Biochemist: The target is a pentatricopeptide repeat-containing protein from rosids, possibly just one domain: MIMLLGRNKKIDMAEELFSQVLEKGLKPDSRMCGEMIGVYLQVGMTEKAMEIYGSMKKWGCSPDKFTFTVLITNLERNGQHQQLLESLKQDCLDHVEFPDKFLKQLQQDKLPVQGDVDGSCCSKYYY
The starting design is a 63-residue minibinder: SDEEAERLYKEFERRAKAGTITIEEAKEYMQRILAKADNSSVSPAIVSEAFRIFLRVFRIFLH

A model of the two together, with the target as the first chain:
Amino acid sequence: MIMLLGRNKKIDMAEELFSQVLEKGLKPDSRMCGEMIGVYLQVGMTEKAMEIYGSMKKWGCSPDKFTFTVLITNLERNGQHQQLLESLKQDCLDHVEFPDKFLKQLQQDKLPVQGDVDGSCCSKYYY
Amino acid sequence: SDEEAERLYKEFERRAKAGTITIEEAKEYMQRILAKADNSSVSPAIVSEAFRIFLRVFRIFLH
């Protein structure tokens, strides 16, 4: 309970800093966007993650392998966003070199069931 | 200046890797680097790398 409240305050902190980057006229790059997407997905804020994804074109960057890895593996795990997942796999065809191999590798490299939705960034997941 | 921002980034990276940094300190480093960016003399890459380190520290505090 207390940790959930602290987590919400911490999310505001990350959002504030990201907004400050934008307010200074800086354009985030693809990796920065992917990391922010990962933070939102870690706490279950899929809608906000997709706002970042959808804004990448106007910022002059495009989703890369890291971005699609984060989105696809997270959404596949729950199965609750199947139409969105399909759309992302289609978008991947236009952004990733050798997308069929990439998508195949993501399925083969699926991690074991994570015990924790808040994405503890468990060492087992990254090694 | 770009040198000052890079020095702040290197210090931030070192402390984050050593695990000797709080989330409030990480925010302060990020804000100091962003303040240097106002001069248009700071590489966008330094800001991007610093923000990525901030988010890695941030994810630890989400636990």
Where do they meet?

Structural biologist: The binder's second and third helices cover a mostly helical surface. Its hydrophobic part includes target Met13, Ala14, Leu17, Leu26, Met32, Met36 and Val39, bordered by charged Lys10, Lys24, Asp29, Arg31 and Glu35. All structures and binding outcomes here are computed predictions, not laboratory measurements.

Biochemist: Take Phe58 to Tyr, Arg59 to Gln and Leu62 to Phe, in the binder's third helix.

Structural biologist: The modelled interaction gets weaker. Phe58 lay against target Lys10, Ile11, Ala14 and Val39; tyrosine keeps only Lys10, its hydroxyl perhaps unsuited to that greasy patch. Gln59 loses arginine's hydrogen bond to the target's Glu35 backbone, Phe62 leaves target Gln42 and Val43, and the binder shifts.

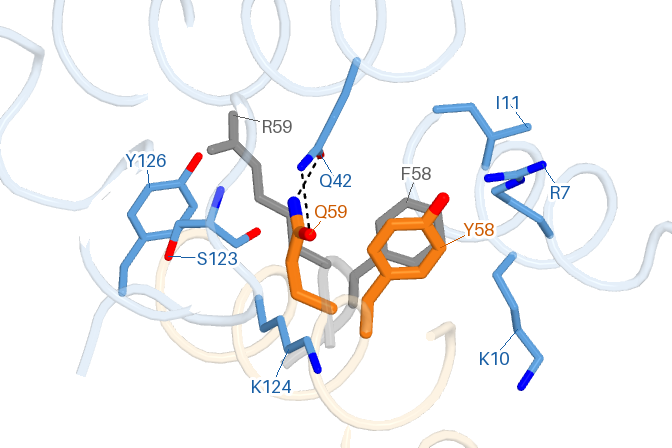
Phe58 to Tyr and Arg59 to Gln near target Lys10, Ile11 and Gln42, with old side chains gray, new ones orange and target residues blue. Throughout, dashed lines are the polar contacts of just the one model drawn; the text follows the consensus of the predictions, so the two can differ.

Biochemist: What about Gln31 to Glu in the second helix, with Phe51 to Ala in the third?

Structural biologist: That is predicted to be beneficial, and becomes the working design. Phe51 contacted target Leu17, Phe18, Met32 and Met36; alanine keeps only Met32. The binder resettles and its Leu55 gains target Ala14 and Leu17, so losing bulk may let the helix sit differently. Position 31 gives up faint contacts, and neither replacement can claim the credit alone.

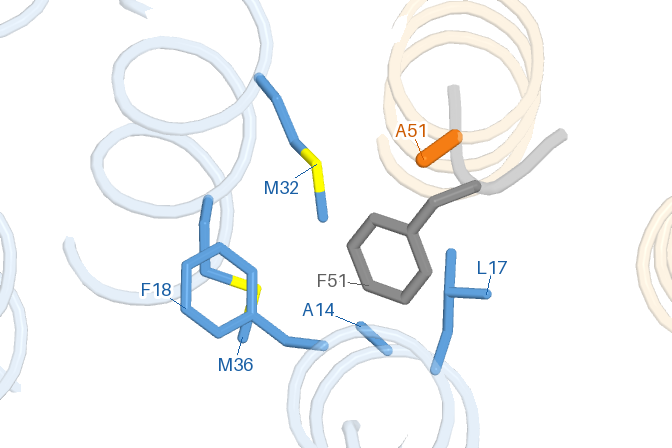
Phe51 to Ala beside target Leu17, Phe18, Met32 and Met36.

Biochemist: And Gly19 to Leu in a loop, Ala51 back to Phe, and Arg59 to Tyr?

Structural biologist: This is a much poorer predicted binder. Arg59 had a salt bridge to target Glu35 and hydrogen bonds to Gln42; uncharged tyrosine merely rests against Gln42, a plausible cost. Phe51 recovers its old contacts while binder Leu55 loses target Ala14. Position 19 makes no steady contact either way.

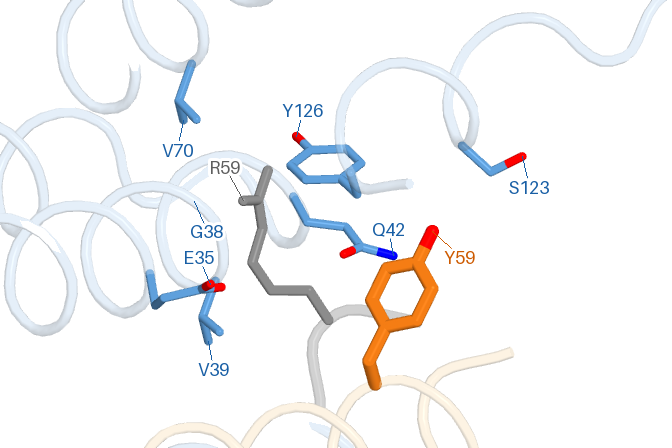
Arg59 to Tyr near target Glu35, Val39 and Gln42.

Biochemist: How do Lys17 to Val and Ala18 to Leu, in the first helix, fare with Leu62 to Glu?

Structural biologist: They are predicted to be strongly deleterious. Leu62 touched target Lys10, Gln42 and Val43, whereas glutamate retains only Lys10, probably because a charge is a poor partner for valine. The other two positions had little or no target contact.

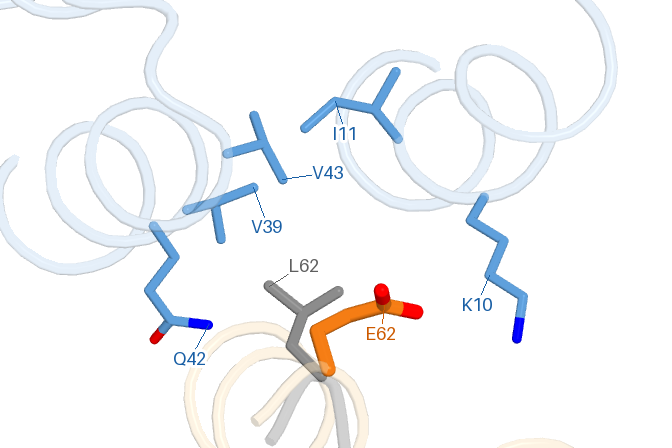
Leu62 to Glu near target Lys10, Gln42 and Val43.

Biochemist: Suppose the third helix gets Val47 to Ser and Val57 to Tyr.

Structural biologist: The modelled interaction gets far weaker, with no reliable placement of the binder. Val47 covered target Leu26, a hydrophobic pairing that small, polar serine would serve badly. Val57 had no steady target contact, though a bulky ring there might disturb the binder's fold.

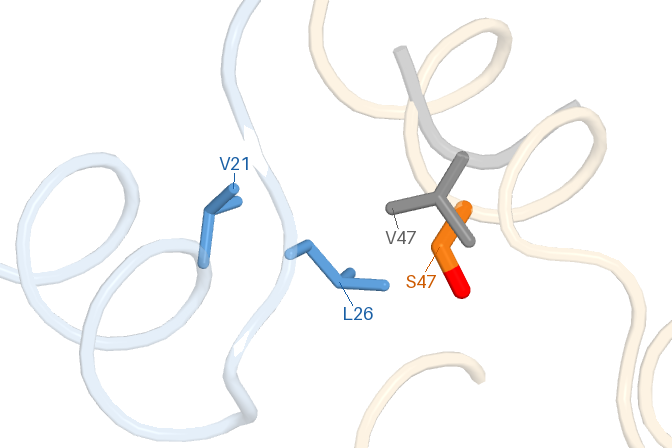
Val47 to Ser by target Val21 and Leu26.

Biochemist: What of Lys17 to Val, Leu34 to Tyr in the second helix, and Val47 to Met?

Structural biologist: Predicted binding is much poorer. Tyr34 trades target Gln20 for Leu17 while keeping Lys24, and Met47 adds target Lys24 to Leu26. Val17 stays clear. Farther along, binder Arg59 loses its hydrogen bonds to target Gln42, so larger residues at one end may unsettle the other.

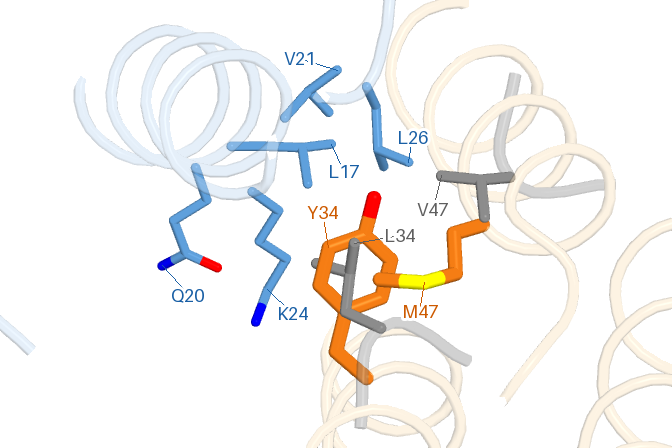
Leu34 to Tyr and Val47 to Met around target Leu17, Lys24 and Leu26.

Biochemist: Consider Asp38 to Glu, in the second helix, with Leu62 to Arg.

Structural biologist: The pair is predicted to be highly deleterious, and no dependable complex emerges. Asp38 formed a salt bridge with target Lys24; glutamate preserves the charge but changes the reach. Arginine would bring positive charge near target Lys10 and replace leucine's hydrophobic contact with Val43. Either could be responsible.

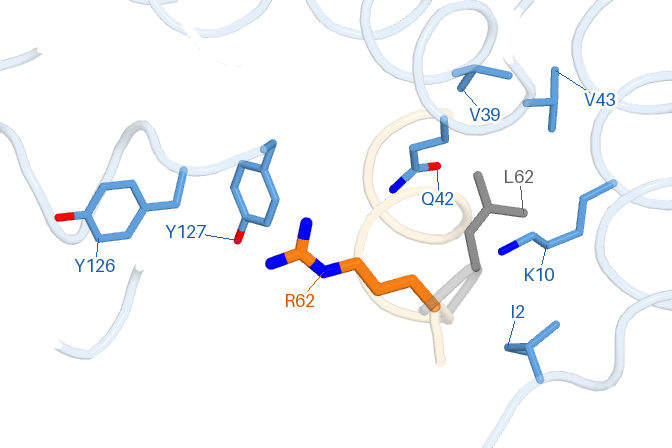
Leu62 to Arg near target Lys10, Val39 and Val43.

Biochemist: And Ala16 to Ile in the first helix, with Pro44 to Ser?

Structural biologist: The modelled interaction weakens. Pro44, in the loop before the third helix, sat against target Leu26, which serine only grazes. Ile16 loses a faint contact with target Tyr126. The salt bridge from binder Asp38 to target Lys24 also goes, perhaps because the loop is less rigid.

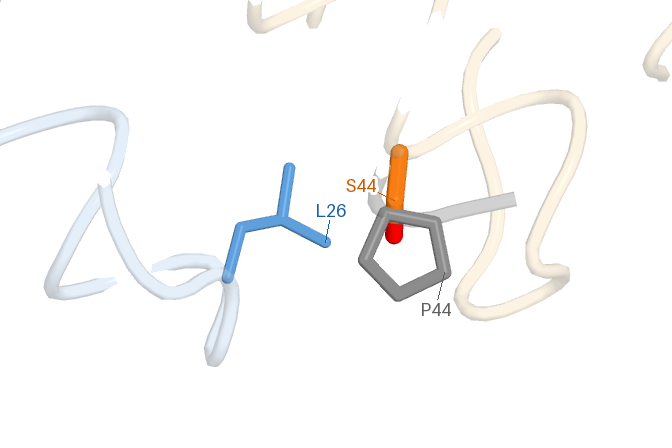
Pro44 to Ser beside target Leu26.

Biochemist: What happens with Arg56 to Lys and Phe58 to Leu, both in the third helix?

Structural biologist: They give a poorer predicted binder. Lys56 still touches target Glu35 but lacks arginine's salt bridge, despite the same charge. Leu58 keeps target Ala14 and gains Lys10, while losing Ile11, Met13 and Val39. Binder Arg59 also loses a hydrogen bond to target Gln42.

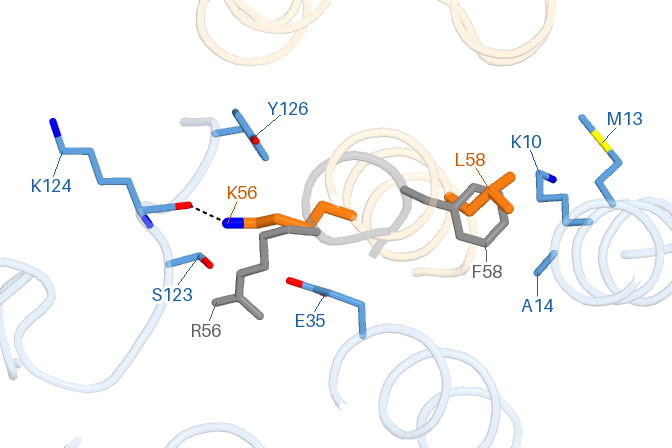
Arg56 to Lys and Phe58 to Leu near target Lys10, Ala14 and Glu35.

Biochemist: How about Lys27 to Arg in the second helix, with Arg52 to Ile and Leu55 to Pro in the third?

Structural biologist: The modelled interaction gets much weaker, and the binder's position becomes uncertain. Leu55 was central, touching target Ala14, Leu17, Glu35 and Met36. Proline lacks the backbone hydrogen a helix needs, making it the likeliest cause. Still, Lys27 against target Met13 and Arg52 against target Arg31 change too.

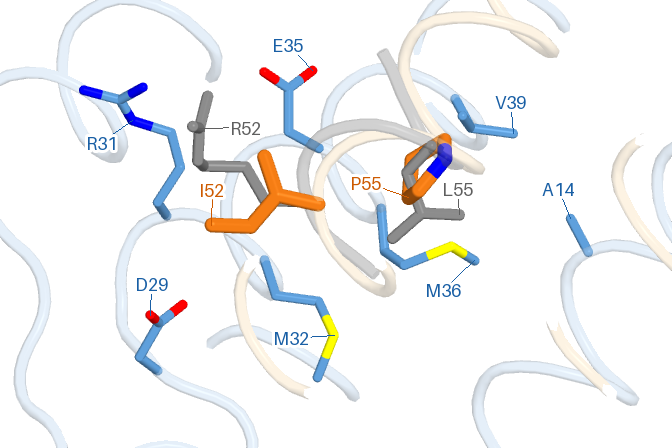
Leu55 to Pro and Arg52 to Ile near target Ala14, Arg31, Glu35 and Met36.

Biochemist: Take Ile53 to Asp and Phe58 to Gln, along that same helix.

Structural biologist: These are predicted to be severely deleterious. Of phenylalanine's hydrophobic target partners, polar Gln58 keeps only Val39. Asp53 has no steady target contact, but aspartate tends to destabilize helices. The binder shifts, and its Asp38 and Val47 lose target Lys24 and Leu26, respectively.

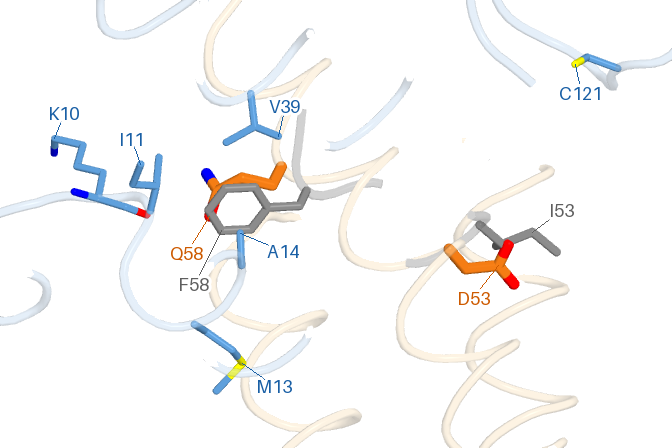
Phe58 to Gln and Ile53 to Asp, with target Ile11, Met13, Ala14 and Val39.

Biochemist: What about Ala51 to Leu with Arg56 to Ile?

Structural biologist: That design is a poorer predicted binder. Leu51 adds target Leu17, Phe18 and Val21, but binder Leu55 loses target Ala14 and Leu17, as though the two leucines compete for space. Ile56 touches target Glu35 and Tyr127 but cannot form a salt bridge.

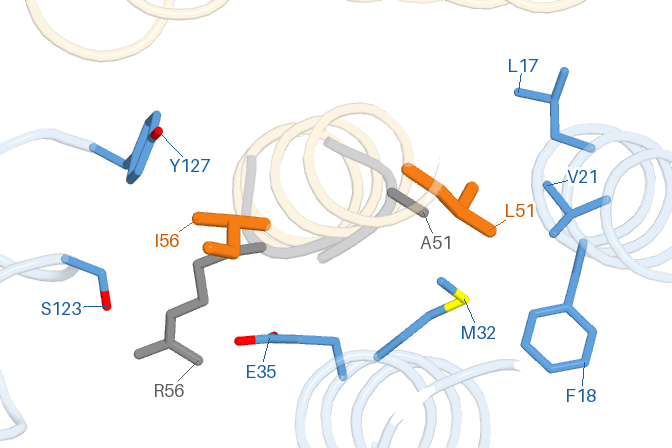
Arg56 to Ile and Ala51 to Leu near target Leu17, Phe18 and Glu35.

Biochemist: And Ala5 to Ile in the first helix, Ala51 to Phe and Phe58 to Ile?

Structural biologist: The combination is predicted to be neutral, so the working design stays. Phe51 regains target Leu17, Phe18 and Met36, again as binder Leu55 loses contacts. Ile58 touches only target Lys10, and Ile5 stays off the interface. Gains and losses may cancel, so a large residue at 51 is tolerable in some settings.

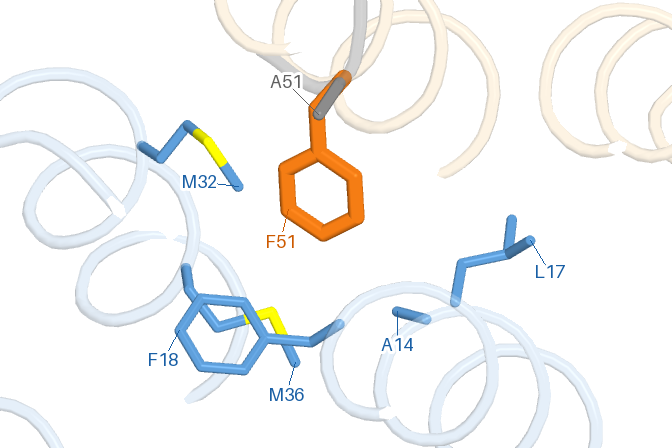
Ala51 to Phe among target Leu17, Phe18, Met32 and Met36.

Biochemist: Suppose Phe58 to Ile comes with Ser43 to Arg in the loop and Ile46 to Ala in the third helix.

Structural biologist: The modelled interaction gets stronger, and this becomes the working design. Ile58 keeps target Met13 and Ala14, exchanging Ile11 and Val39 for Lys10. The binder shifts and engages its first helix: Glu6 forms a salt bridge with target Arg31, and Tyr9 hydrogen-bonds to target Glu35. That may outweigh binder Arg56 losing its salt bridge. Positions 43 and 46 make no steady target contact, so each replacement's share is unclear.

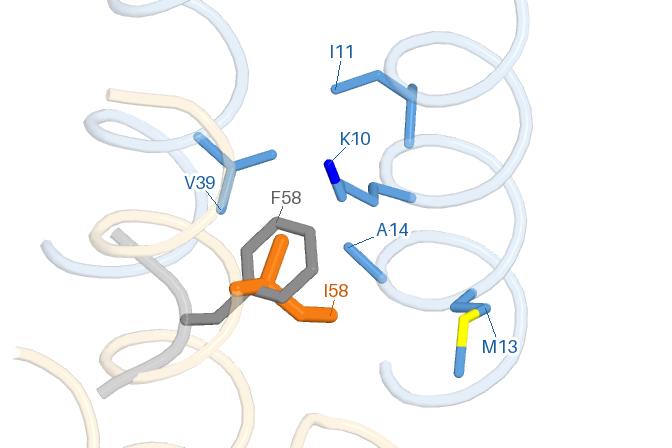
Phe58 to Ile beside target Lys10, Met13 and Ala14.

Biochemist: How do Tyr9 to His and, in the third helix, Phe54 to Trp compare?

Structural biologist: They make a far poorer predicted binder. Shorter His9 loses tyrosine's contacts with target Arg31 and Glu35, and binder Glu6 loses its salt bridge. Trp54 touches target Met13 and Leu17 just as phenylalanine did, which points toward position 9 without proving it.

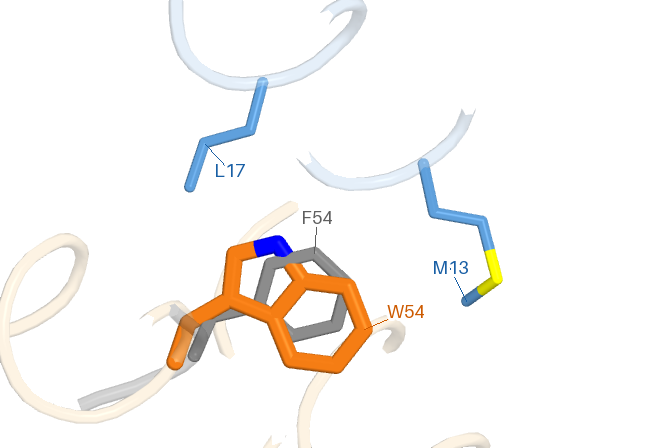
Phe54 to Trp against target Met13 and Leu17.

Biochemist: What of Leu34 to Tyr with Phe61 to Gln, near the binder's end?

Structural biologist: The predicted effect is strongly deleterious. Tyr34 adds target Leu17 and Gln20 to Lys24, even hydrogen-bonding to the Leu17 backbone. Gln61 swaps ring contact with target Lys10 for a backbone hydrogen bond. But the binder moves, and its Glu6 and Tyr9 lose their partners, probably costing more than the new bonds repay.

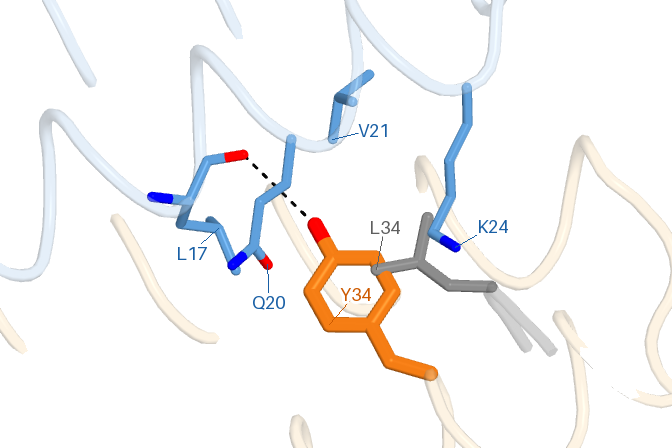
Leu34 to Tyr near target Leu17, Gln20 and Lys24.

Biochemist: And Lys17 to Glu, Ile23 to Asn in the second helix, and Leu55 to Ile?

Structural biologist: The modelled interaction is weaker. Asn23 hydrogen-bonds to target Lys10 but gives up isoleucine's hydrophobic contact with Met13. Ile55, branched nearer the backbone, exchanges target Ala14 and Leu17 for Phe18 and Met32. Position 17 stays off the interface, and the shifted binder again loses its Glu6 and Tyr9 contacts.

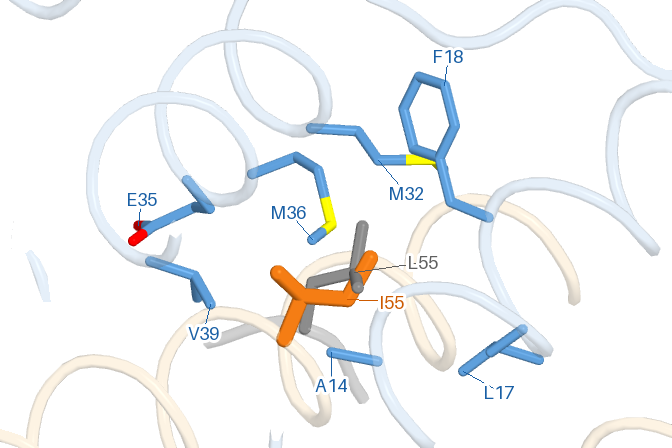
Leu55 to Ile among target Ala14, Leu17, Phe18 and Met32.

Biochemist: Which design comes out best overall?

Structural biologist: The one carrying Gln31 to Glu, Ser43 to Arg, Ile46 to Ala, Phe51 to Ala and Phe58 to Ile. It is a far better predicted binder than the start, with a confidently modelled interface: SDEEAERLYKEFERRAKAGTITIEEAKEYMERILAKADNSSVRPAAVSEAARIFLRVIRIFLH

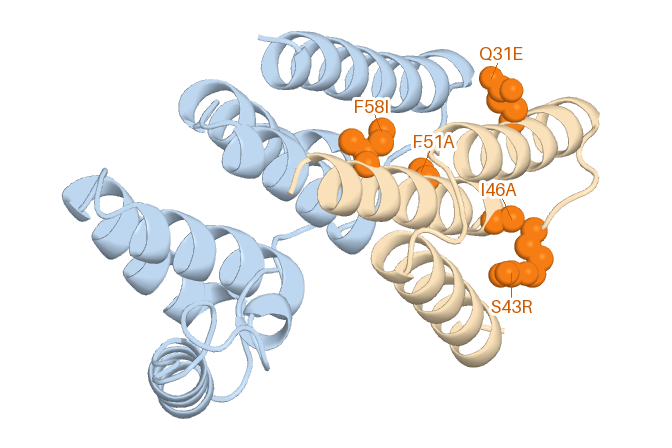
The final complex, with the target pale blue, the binder pale orange and side chains that differ from the start as orange spheres.

Biochemist: So what does this target want?

Structural biologist: Replacements came in groups, so each preference is an inference. The predictions favor a hydrophobic third helix: Val47 on target Leu26, a small Ala51 by target Met32, Phe54 and Ile58 on target Met13, Leu55 on target Ala14 and Leu17, and Leu62 on target Val43. In the second helix, they favor Ile23 against target Met13 and Leu34 against target Lys24.

Around that core, they favor binder Asp38 paired with target Lys24, Glu6 with target Arg31, and both Tyr9 and Arg59 with target Glu35. They disfavor polar residues at binder positions 47 and 58, charge at 62, tyrosine at 34 and proline within the third helix. Extra contacts from a larger side chain often come with losses elsewhere, so the fit of the whole binder matters more than any one residue's reach.